The target was a cupin domain-containing protein, a member of a family built around a small beta-barrel. Its sequence was: MSTLPNTSQTPAGTKRGPAENFNGTAWVTMLAAANPTDCTVGDVTFEPGARNNWHSHPAGQLLVVTAGLGYYQEKGQPARQLRAGDAVSIAPGVVHWHGAAPDSLFTHLAINPNVSQGVADWLEPVTDEEYRAAQA

The binding site lay across several beta-strands and their neighbouring loops. The binder was a nanobody, numbered here sequentially along its chain and not by an antibody scheme. It started as: QVQLQESGGGLVQPGGSLRLSCAASGFTFSSFAMYWVRQAPEKGLEWVSTILSDGISTYYKDSVKGRFTVSRDNAKNTLYLQMNSLKPEDAAQYYCARTSLANPYELYRGQGTQVTVSS

Backbone model:
């Protein structure tokens, strides 16, 4: 499996992350559909300063960082800085967010197992104050 | 096929109330988190509220907390938004939504219902 950094913002099949679930610009390419494995794989690039809303995955998620610098934070916990080669195992139902550092792109694979059980529950935006606090 | 039909919008004075409804069909409603999103003219979609499948866990955009109440009736496949103390900035097309299974970052929306707030 190649782990080459994603250097393109708009390859074929890439869509902009919708504004209701993202602050700033993110690009999503779905690499693997749920059929037949019940597992999806997305390749997601956040532009500098961009992040998704708070959310959870009913069946959990694996993130594998392939390029750039970003943050990951579970609700009620300190934020964690992530870089290429890092991975996060996100337990079912854990509310979290992730996104790019202010001056870097952030690219990761998102692996969603058992999506027939539910794929994502999207919640409120991450405020500028919350995002800034992650940088401390 | 998934269908979402919003209703209950209208014209109201500042400080007034409206109750929006969304009739859902074509999926197991009780298994999905449901969303209200809105769009003012020439603006992007904006998240307003989430209610999880349990019908208890609710979340709101800060500017509507204390004024809006999201609820659902899983037996009737219906989502609701009670909007009190409406302000001009709440005027928008309001959409009921659920997640897309093909792309977890996207929401499936209905046609929407218009809320207009004018003095």
């Amino acid at each position: 499996m190649s782990t080459l950094p994603n250097t393109s913002q708009t390859p074929a099949g890439t869509k902009r992350g919708p504004a209701e679930n993202f602050n700033g610009t993110a690009w999503v390419t779905m690499l693997a559909a749920a059929n037949p494995t019940d597992c999806t794989v997305g390749d997601v690039t956040f532009e500098p300063g961009a992040r998704n809303n708070w959310h959870s995955h009913p069946a959990g998620q694996l993130l594998v960082v392939t390029a750039g610098l970003g943050y990951y934070q579970e609700k009620g916990q300190p934020a964690r800085q992530l870089r290429a080669g890092d991975a996060v195992s996100i337990a079912p139902g854990v509310v979290h967010w992730h996104g790019a550092a202010p001056d870097s792109l952030f690219t990761h694979l998102a692996i969603n197992p058992n999506v027939s059980q539910g794929v994502a529950d999207w919640l409120e935006p991450v405020t500028d104050e919350e995002y800034r606090a992650a940088q401390a | 096929q998934v269908q979402l039909q919003e209703s209950g919008g209208g014209l109201v004075q500042p400080g007034g109330s409206l109750r929006l409804s969304c009739a859902a069909s074509g999926f197991t409603f009780s298994s999905f988190a449901m969303y209200w999103v809105r769009q003012a003219p020439e603006k992007g979609l904006e998240w307003v509220s989430t209610i999880l499948s349990d019908g208890i866990s609710t979340y709101y955009k800060d500017s509507v907390k204390g004024r809006f109440t999201v609820s659902r009736d899983n037996a009737k496949n219906t989502l609701y938004l009670q909007m009190n103390s409406l302000k001009p900035e709440d005027a928008a097309q309001y959409y009921c939504a659920r997640t897309s299974l093909a792309n977890p970052y996207e929401l499936y929306r209905g046609q929407g219902t218009q809320v207009t707030v004018s003095s």

All structures and changes in binding were computed predictions, and none was checked by experiment.

In the starting model, the nanobody's CDR1, CDR2 and framework Trp47 lay along the target segment from Asp121 to Pro125. CDR3 reached a hydrophobic patch that included target Phe22, Val28 and Met30. Each design was made from, and compared with, the best one up to that point, called the working design.

The first design changed Ala33 to Ser in CDR1 and was predicted to boost binding. Alanine had simply rested against target Asp121, whereas serine formed a hydrogen bond with it. A hydroxyl offers a carboxylate a polar partner at little cost in space, which probably explained the gain. Ser33 was carried forward.

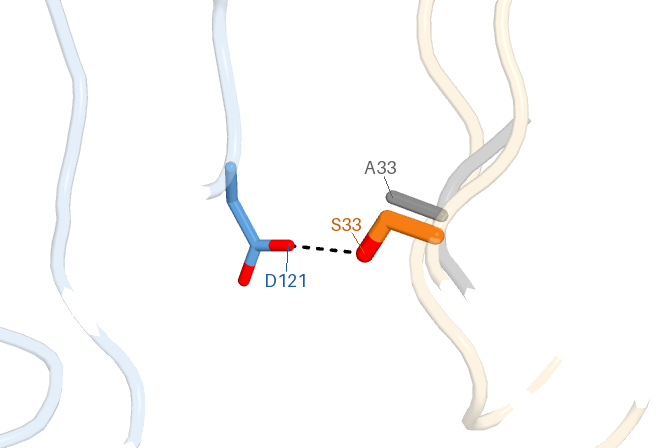
Ala33 to Ser beside target Asp121, with the old side chain in gray, the new one in orange and the target in blue. Each close-up shows one of several predicted models, with close polar atoms joined by dashes; the text goes by what most predictions agree on, which may be fewer bonds.

With Ser33 to Arg, Ala102 to Val and Asn103 to Ser, computed binding went down sharply. Ser33 had bonded to target Asp121, while the two CDR3 residues had lain by target Met30. The variant could not be placed reliably on the target, so its contacts were unknown. Arginine may have been too long for serine's niche despite its complementary charge, but no single substitution could be blamed. The set was dropped.

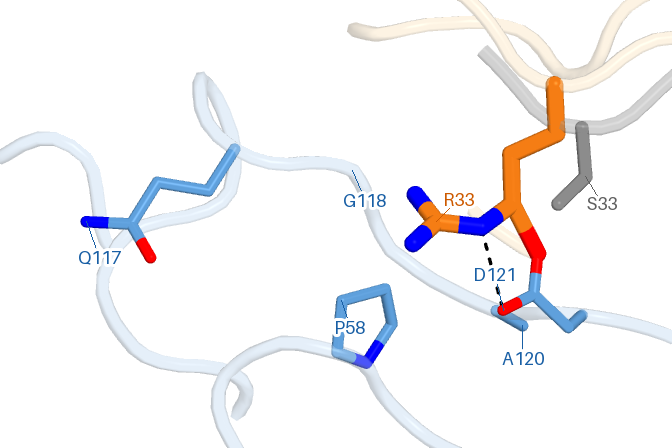
Ser33 to Arg, with target Pro58, Gln117, Gly118, Ala120 and Asp121.

A design combining Ser53 to Lys, Leu101 to Ile and Pro104 to Glu came out ahead in the prediction. In CDR3, Pro104 had leaned on target Met30 and Val119. Glutamate kept the Val119 contact and the backbone hydrogen bond to target Trp122, and added hydrogen bonds to target Gln61 and Asn112, whose amides are natural donors for a carboxylate. Ile101 settled against target Val115 and Lys53 in CDR2 grazed target Gln117, where neither predecessor had held a steady contact. Binder Tyr105 also traded a backbone hydrogen bond to target Asn21 for a hydrogen bond to target Asn52. Glu104 offered a plausible explanation, although it was not tested alone. All three substitutions entered the working design.

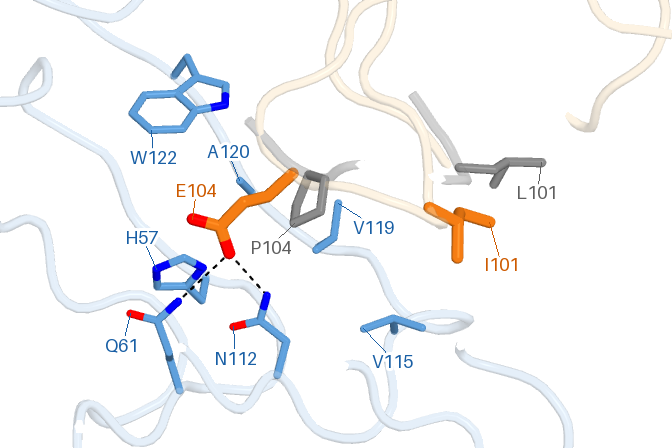
Pro104 to Glu and Leu101 to Ile, with target residues including Gln61, Asn112, Val115, Val119 and Trp122.

Changing Ser33 back to Ala left computed binding about the same. The hydrogen bond to target Asp121 gave way to simple packing, suggesting that this bond mattered less in the new background than it had at the start. The working design kept serine.

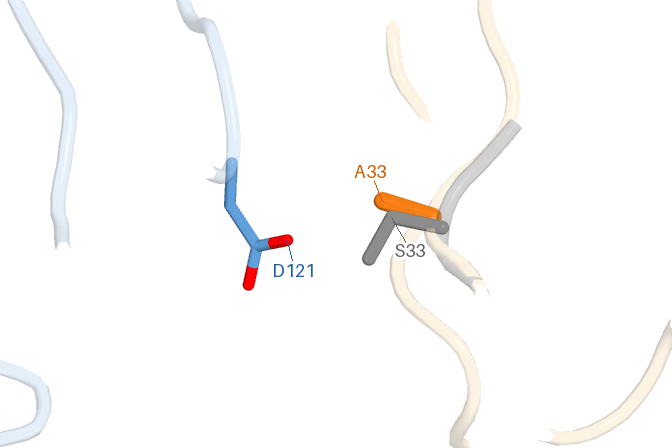
Ser33 to Ala next to target Asp121.

The substitution Asn103 to Val was predicted to weaken binding. Both side chains lay against target Met30, and binder Tyr105 returned to its bond with target Asn21 in place of Asn52. Valine would ordinarily suit a methionine neighbour, so the contacts gave no clear reason for the decline. Asn103 stayed.

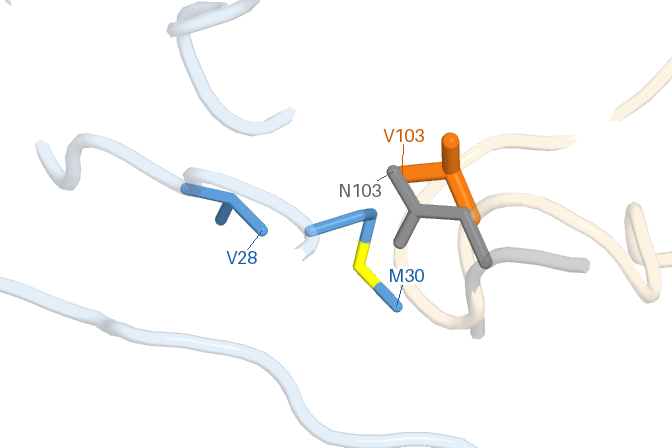
Asn103 to Val near target Val28 and Met30.

When Tyr35 to Leu, Leu52 to Arg and Glu104 to Phe were made together, the modelled interface deteriorated greatly. Tyr35 in CDR1 had pressed against target Trp122 and hydrogen-bonded to the backbone of target Ala120 and Trp122, but the shorter leucine only brushed the tryptophan. Phe104 found packing on target Met30, Ala110 and Asn112, yet could not make glutamate's side-chain hydrogen bonds. Arg52 gained a salt bridge to target Asp121 and a hydrogen bond to target Ser56. The new contacts apparently failed to repay the loss of well-placed polar ones, and the design was discarded.

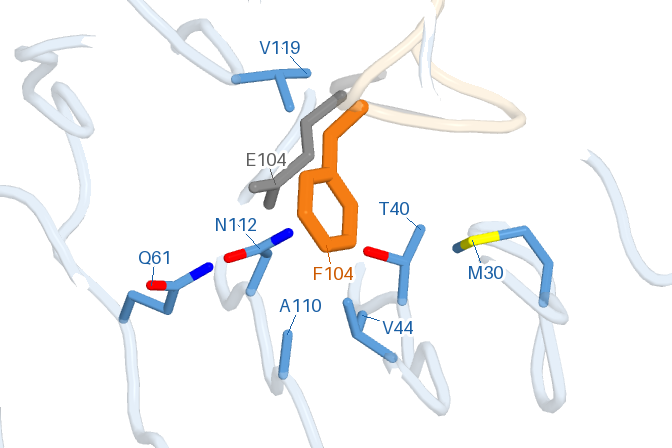
Glu104 to Phe among target residues including Met30, Gln61, Ala110, Asn112 and Val119.

Shortening Ile101 to Val made no appreciable difference to the prediction. Either branched side chain could rest on target Val115, so isoleucine's extra carbon seemed to contribute little. Ile101 was retained.

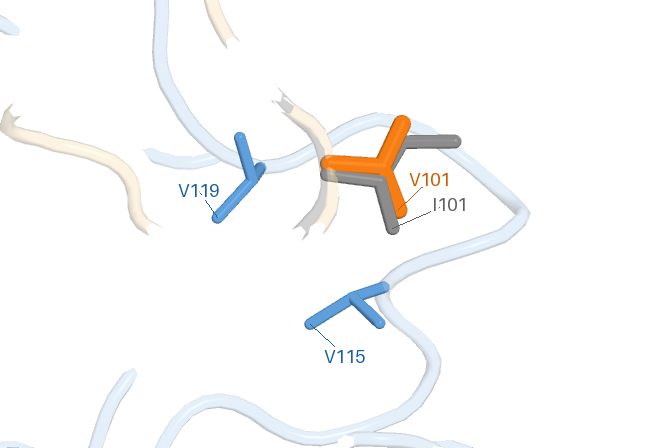
Ile101 to Val beside target Val115 and Val119.

The combination of Thr50 to Ile, Tyr59 to Ile and Ala102 to Gln came out far behind in the prediction. In CDR2, Thr50 and Tyr59 had both contacted target Leu123, and Thr50 had also hydrogen-bonded to the backbone of target Trp122. Ala102 had skimmed target Met30 and Thr40. No dependable model of the new complex emerged. Isoleucine lacks threonine's hydroxyl, which was one possible cause, but the three effects could not be separated. None of the substitutions was kept.

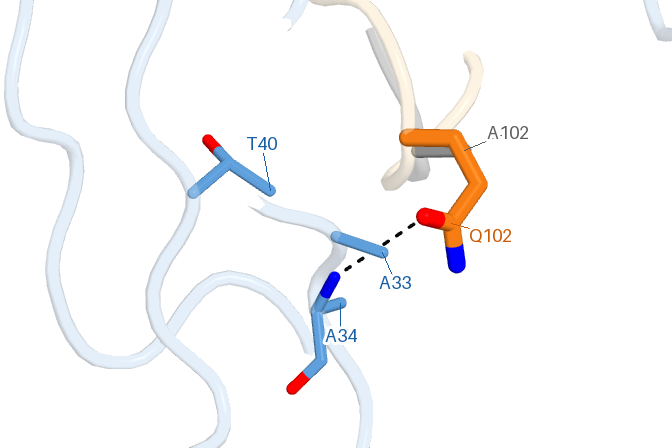
Binder Ala102 to Gln, with target Ala33, Ala34 and Thr40.

Ser100 to Asp, Asn103 to Ile and Leu107 to Phe were introduced together in CDR3, and computed binding went up. Leu107 had touched target Glu20, whereas the broader phenylalanine ring spanned target Pro18, Asn21 and Trp122. Proline and tryptophan both make good partners for an aromatic ring, so this may have contributed. Ile103 remained on target Met30, and Asp100, like serine, made only glancing contact with target Val119. Nearby, binder Ala102 gained packing on target Val115 and binder Tyr105 on target Pro18, while binder Tyr35 lost its bond to target Ala120. The three substitutions were carried forward as a group.

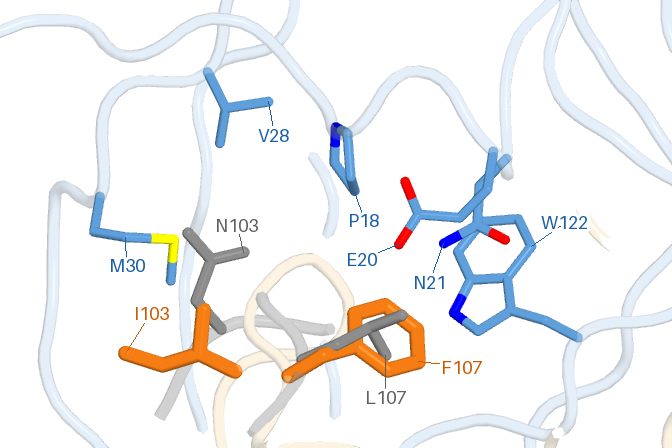
Leu107 to Phe and Asn103 to Ile, with target Pro18, Glu20, Asn21, Val28, Met30 and Trp122.

On its own, Thr50 to Asn was predicted to diminish binding severely. Threonine had combined a hydrogen bond to the backbone of target Trp122 with packing on target Leu123. The asparagine variant had no trustworthy placement from which to read contacts. Since asparagine can also form hydrogen bonds, polarity alone seemed insufficient, and threonine's short, branched shape probably mattered too. Thr50 stayed.

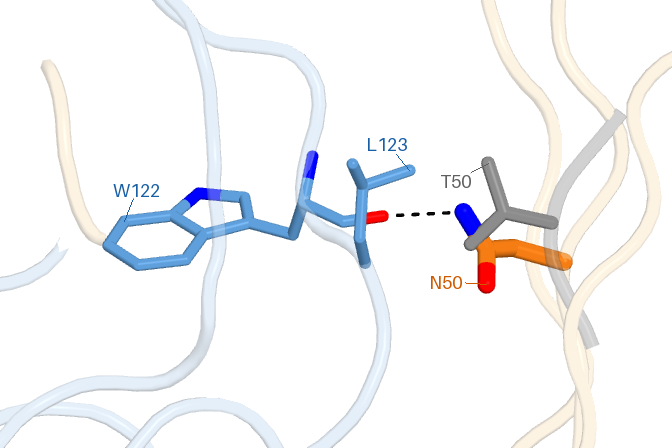
Thr50 to Asn beside target Trp122 and Leu123.

Another design carried Tyr35 to Ile, Ala102 to Ile and Ile103 to Ser, and its computed binding fell steeply. The original residues had engaged target Trp122, Val115 and Met30, respectively. The substitutions removed a hydrogen-bonding ring, added bulk at 102 and took away hydrophobic surface at 103. Any of these might have hurt, but the modelled complex was too uncertain to show which. The working design was unchanged.

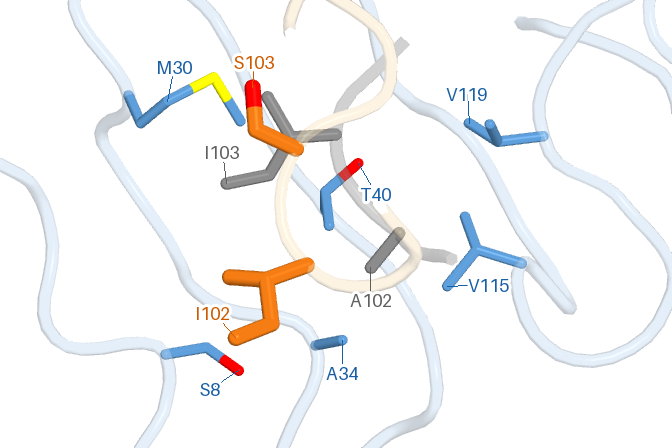
Ala102 to Ile and Ile103 to Ser laid onto the earlier design's pose, with target residues including Met30, Ala34, Thr40 and Val115.

After the single CDR3 substitution Thr99 to Tyr, the modelled interface deteriorated markedly. Threonine had made light contact with target Val119, Ala120 and Trp122. Tyrosine pressed against Trp122, but binder Glu104 lost its backbone hydrogen bond to that same residue. The large ring probably displaced the loop, illustrating how a local gain in packing can cost a neighbour its position. Threonine was kept.

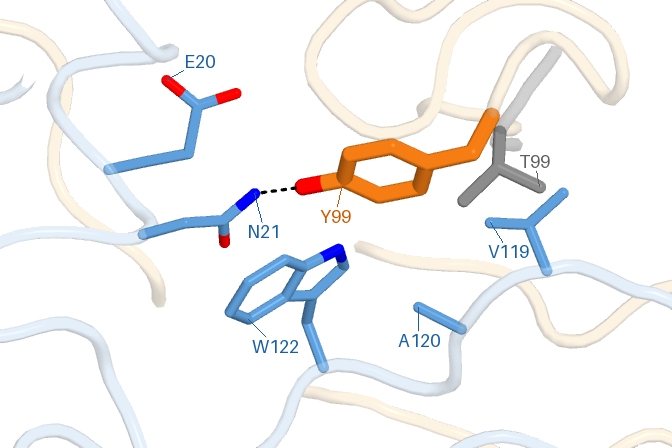
Thr99 to Tyr among target Glu20, Asn21, Val119, Ala120 and Trp122.

Together, Ile101 to Leu, Ala102 to Ser and Phe107 to Leu were predicted to weaken binding substantially. Position 101 touched the target only lightly before and after. Ser102 lost alanine's packing on target Val115, and Leu107 made only marginal contacts in place of phenylalanine's seat on target Pro18, Asn21 and Trp122. Binder Tyr105 regained its backbone bond to target Asn21, but these modest-looking substitutions seemed jointly to loosen CDR3. They were set aside.

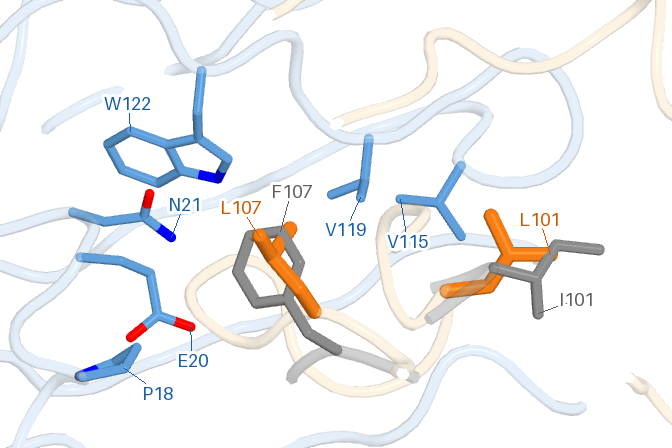
Phe107 to Leu and Ile101 to Leu, with target Pro18, Glu20, Asn21, Val115, Val119 and Trp122.

Pairing Ser31 to Asn with Ile103 to Asp gave a design that came out roughly level in the prediction. Position 31 in CDR1 had no stable contact with the target in either form. Asp103 stayed against target Met30 and added a salt bridge to target Lys15, already the partner of binder Glu106. Binder Tyr105 shifted its packing from target Trp122 to Val44, and binder Trp47 lost contact with target Glu20. Gains and losses may have cancelled, and the pair was not adopted.

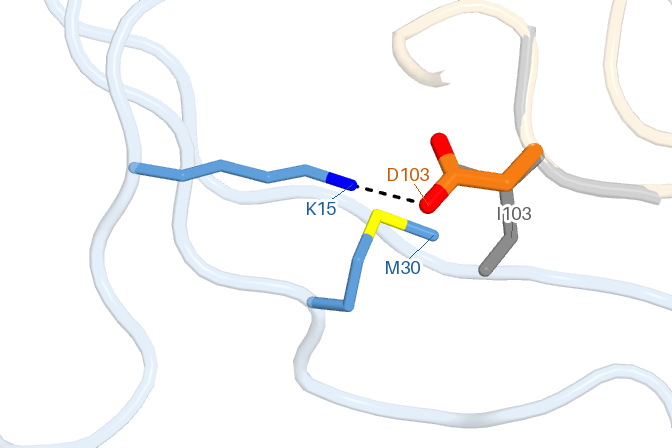
Ile103 to Asp beside target Lys15 and Met30.

Ile103 to Asp combined with Glu106 to Leu was predicted to strengthen binding. Asp103 again bridged to target Lys15 while touching Met30, and binder Tyr105 made the same shift toward target Val44. Leu106 gave up glutamate's salt bridge to Lys15 and lay against target Asn6. One reading was that a single acidic partner satisfied the lysine, so removing the second eased charge repulsion within CDR3. The preceding design supported this idea without settling it, since it had also differed at position 31. Both substitutions joined the working design.

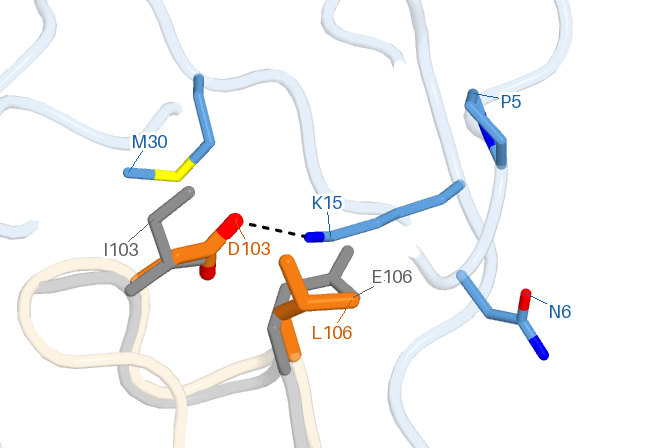
Ile103 to Asp and Glu106 to Leu, with target Pro5, Asn6, Lys15 and Met30.

With Ala102 to Met and Tyr105 to Ile, computed binding went down by a wide margin. Met102 kept its contact with target Val115 and reached Ala34. Tyr105 had covered target Phe22, Val28, Met30 and Val44, whereas isoleucine exchanged the latter two for Lys15 and Pro18. Binder Asp103 also came off target Met30, and binder Glu104 lost its hydrogen bonds to target Gln61 and Asn112. Losses at these unchanged neighbours suggested that the loop had shifted. The design was rejected.

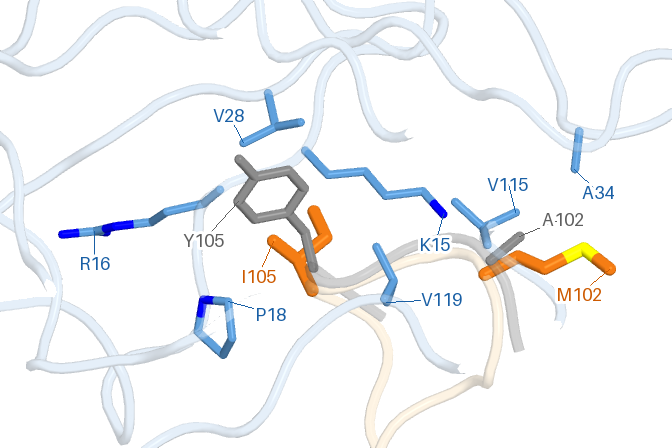
Tyr105 to Ile and Ala102 to Met, with target residues including Lys15, Pro18, Val28, Ala34 and Val115.

A design with Tyr35 to Arg, Leu52 to Tyr and Tyr105 to Phe fell far behind in the prediction. Tyr35 and Leu52 had held target Trp122 and Asp121, and Tyr105 had covered the hydrophobic patch. The variant's position on the target was unresolved. Phenylalanine removed only a hydroxyl, but with more drastic substitutions alongside it, the result could not show whether that hydroxyl mattered. All three were left out.

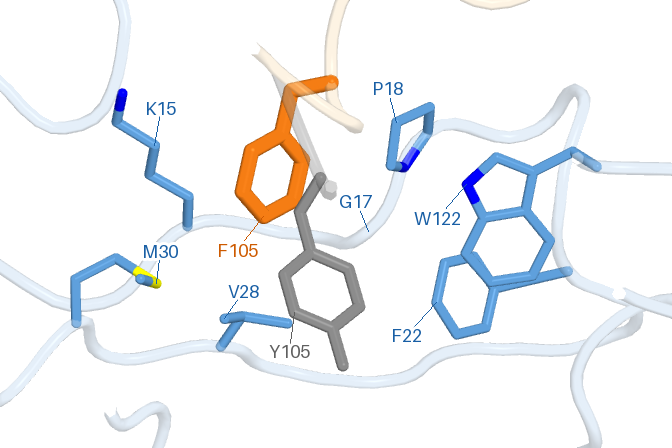
Tyr105 to Phe among target residues including Pro18, Phe22, Val28, Met30 and Trp122.

Ser33 to Tyr, Ala102 to Val and Tyr105 to Leu were jointly predicted to diminish binding greatly. They enlarged the small residues that had faced target Asp121 and Val115, and removed the aromatic ring from the patch around target Phe22. Crowding and poorer coverage were both plausible, though without a credible bound arrangement neither could be confirmed. The working design stood.

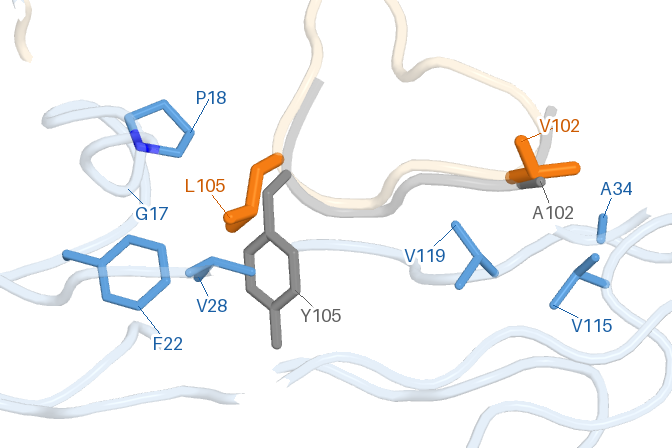
Tyr105 to Leu and Ala102 to Val, with target residues including Pro18, Phe22, Val28, Ala34 and Val115.

The best design overall carried Ala33 to Ser, Ser53 to Lys, Ser100 to Asp, Leu101 to Ile, Asn103 to Asp, Pro104 to Glu, Glu106 to Leu and Leu107 to Phe. It came out far ahead of the starting nanobody in the prediction, and its interface was modelled with confidence. Its sequence was: QVQLQESGGGLVQPGGSLRLSCAASGFTFSSFSMYWVRQAPEKGLEWVSTILKDGISTYYKDSVKGRFTVSRDNAKNTLYLQMNSLKPEDAAQYYCARTDIADEYLFYRGQGTQVTVSS

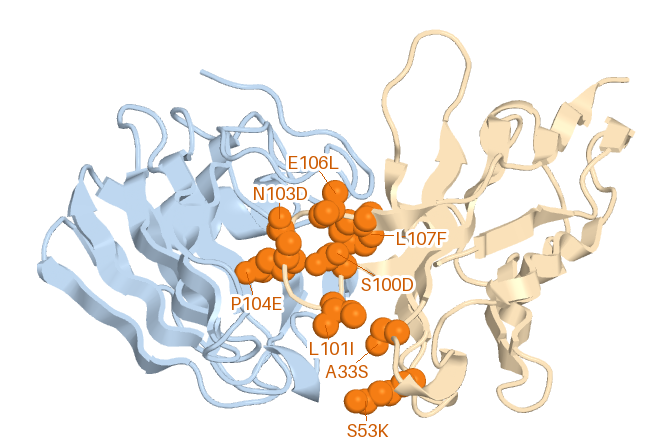
The whole final complex, with the target in pale blue, the binder in pale orange and the side chains that differ from the start as orange spheres.

Taken together, the predictions favored a binder that held the target strand around Trp122 through backbone hydrogen bonds, supplied by binder Tyr35, Thr50 and the main chain of residue 104. Binder Trp47, Leu52 and Tyr59 packed along the same segment, and a small residue at 33, serine or alanine, suited target Asp121. In CDR3, they favored glutamate at 104 for target Gln61 and Asn112, and aspartate at 103 for target Lys15, accompanied by an uncharged leucine at 106. Aromatic rings covered the broader surfaces, with Tyr105 on target Phe22, Val28, Met30 and Val44, and Phe107 on target Pro18, Asn21 and Trp122. Position 101 accepted isoleucine or valine. Most of these CDR3 preferences came from grouped substitutions and were best read as a working combination.

The clearest things to avoid, each predicted from a single substitution, were a bulky ring at 99, asparagine at 50 and, less severely, valine at 103. Every design that replaced Tyr35, Ala102 or Tyr105, or put a large residue at 33, also fared much worse, though always alongside other changes. In general, the predictions favored added packing where it left the hydrogen bonds to target Trp122, Gln61 and Asn112 in place.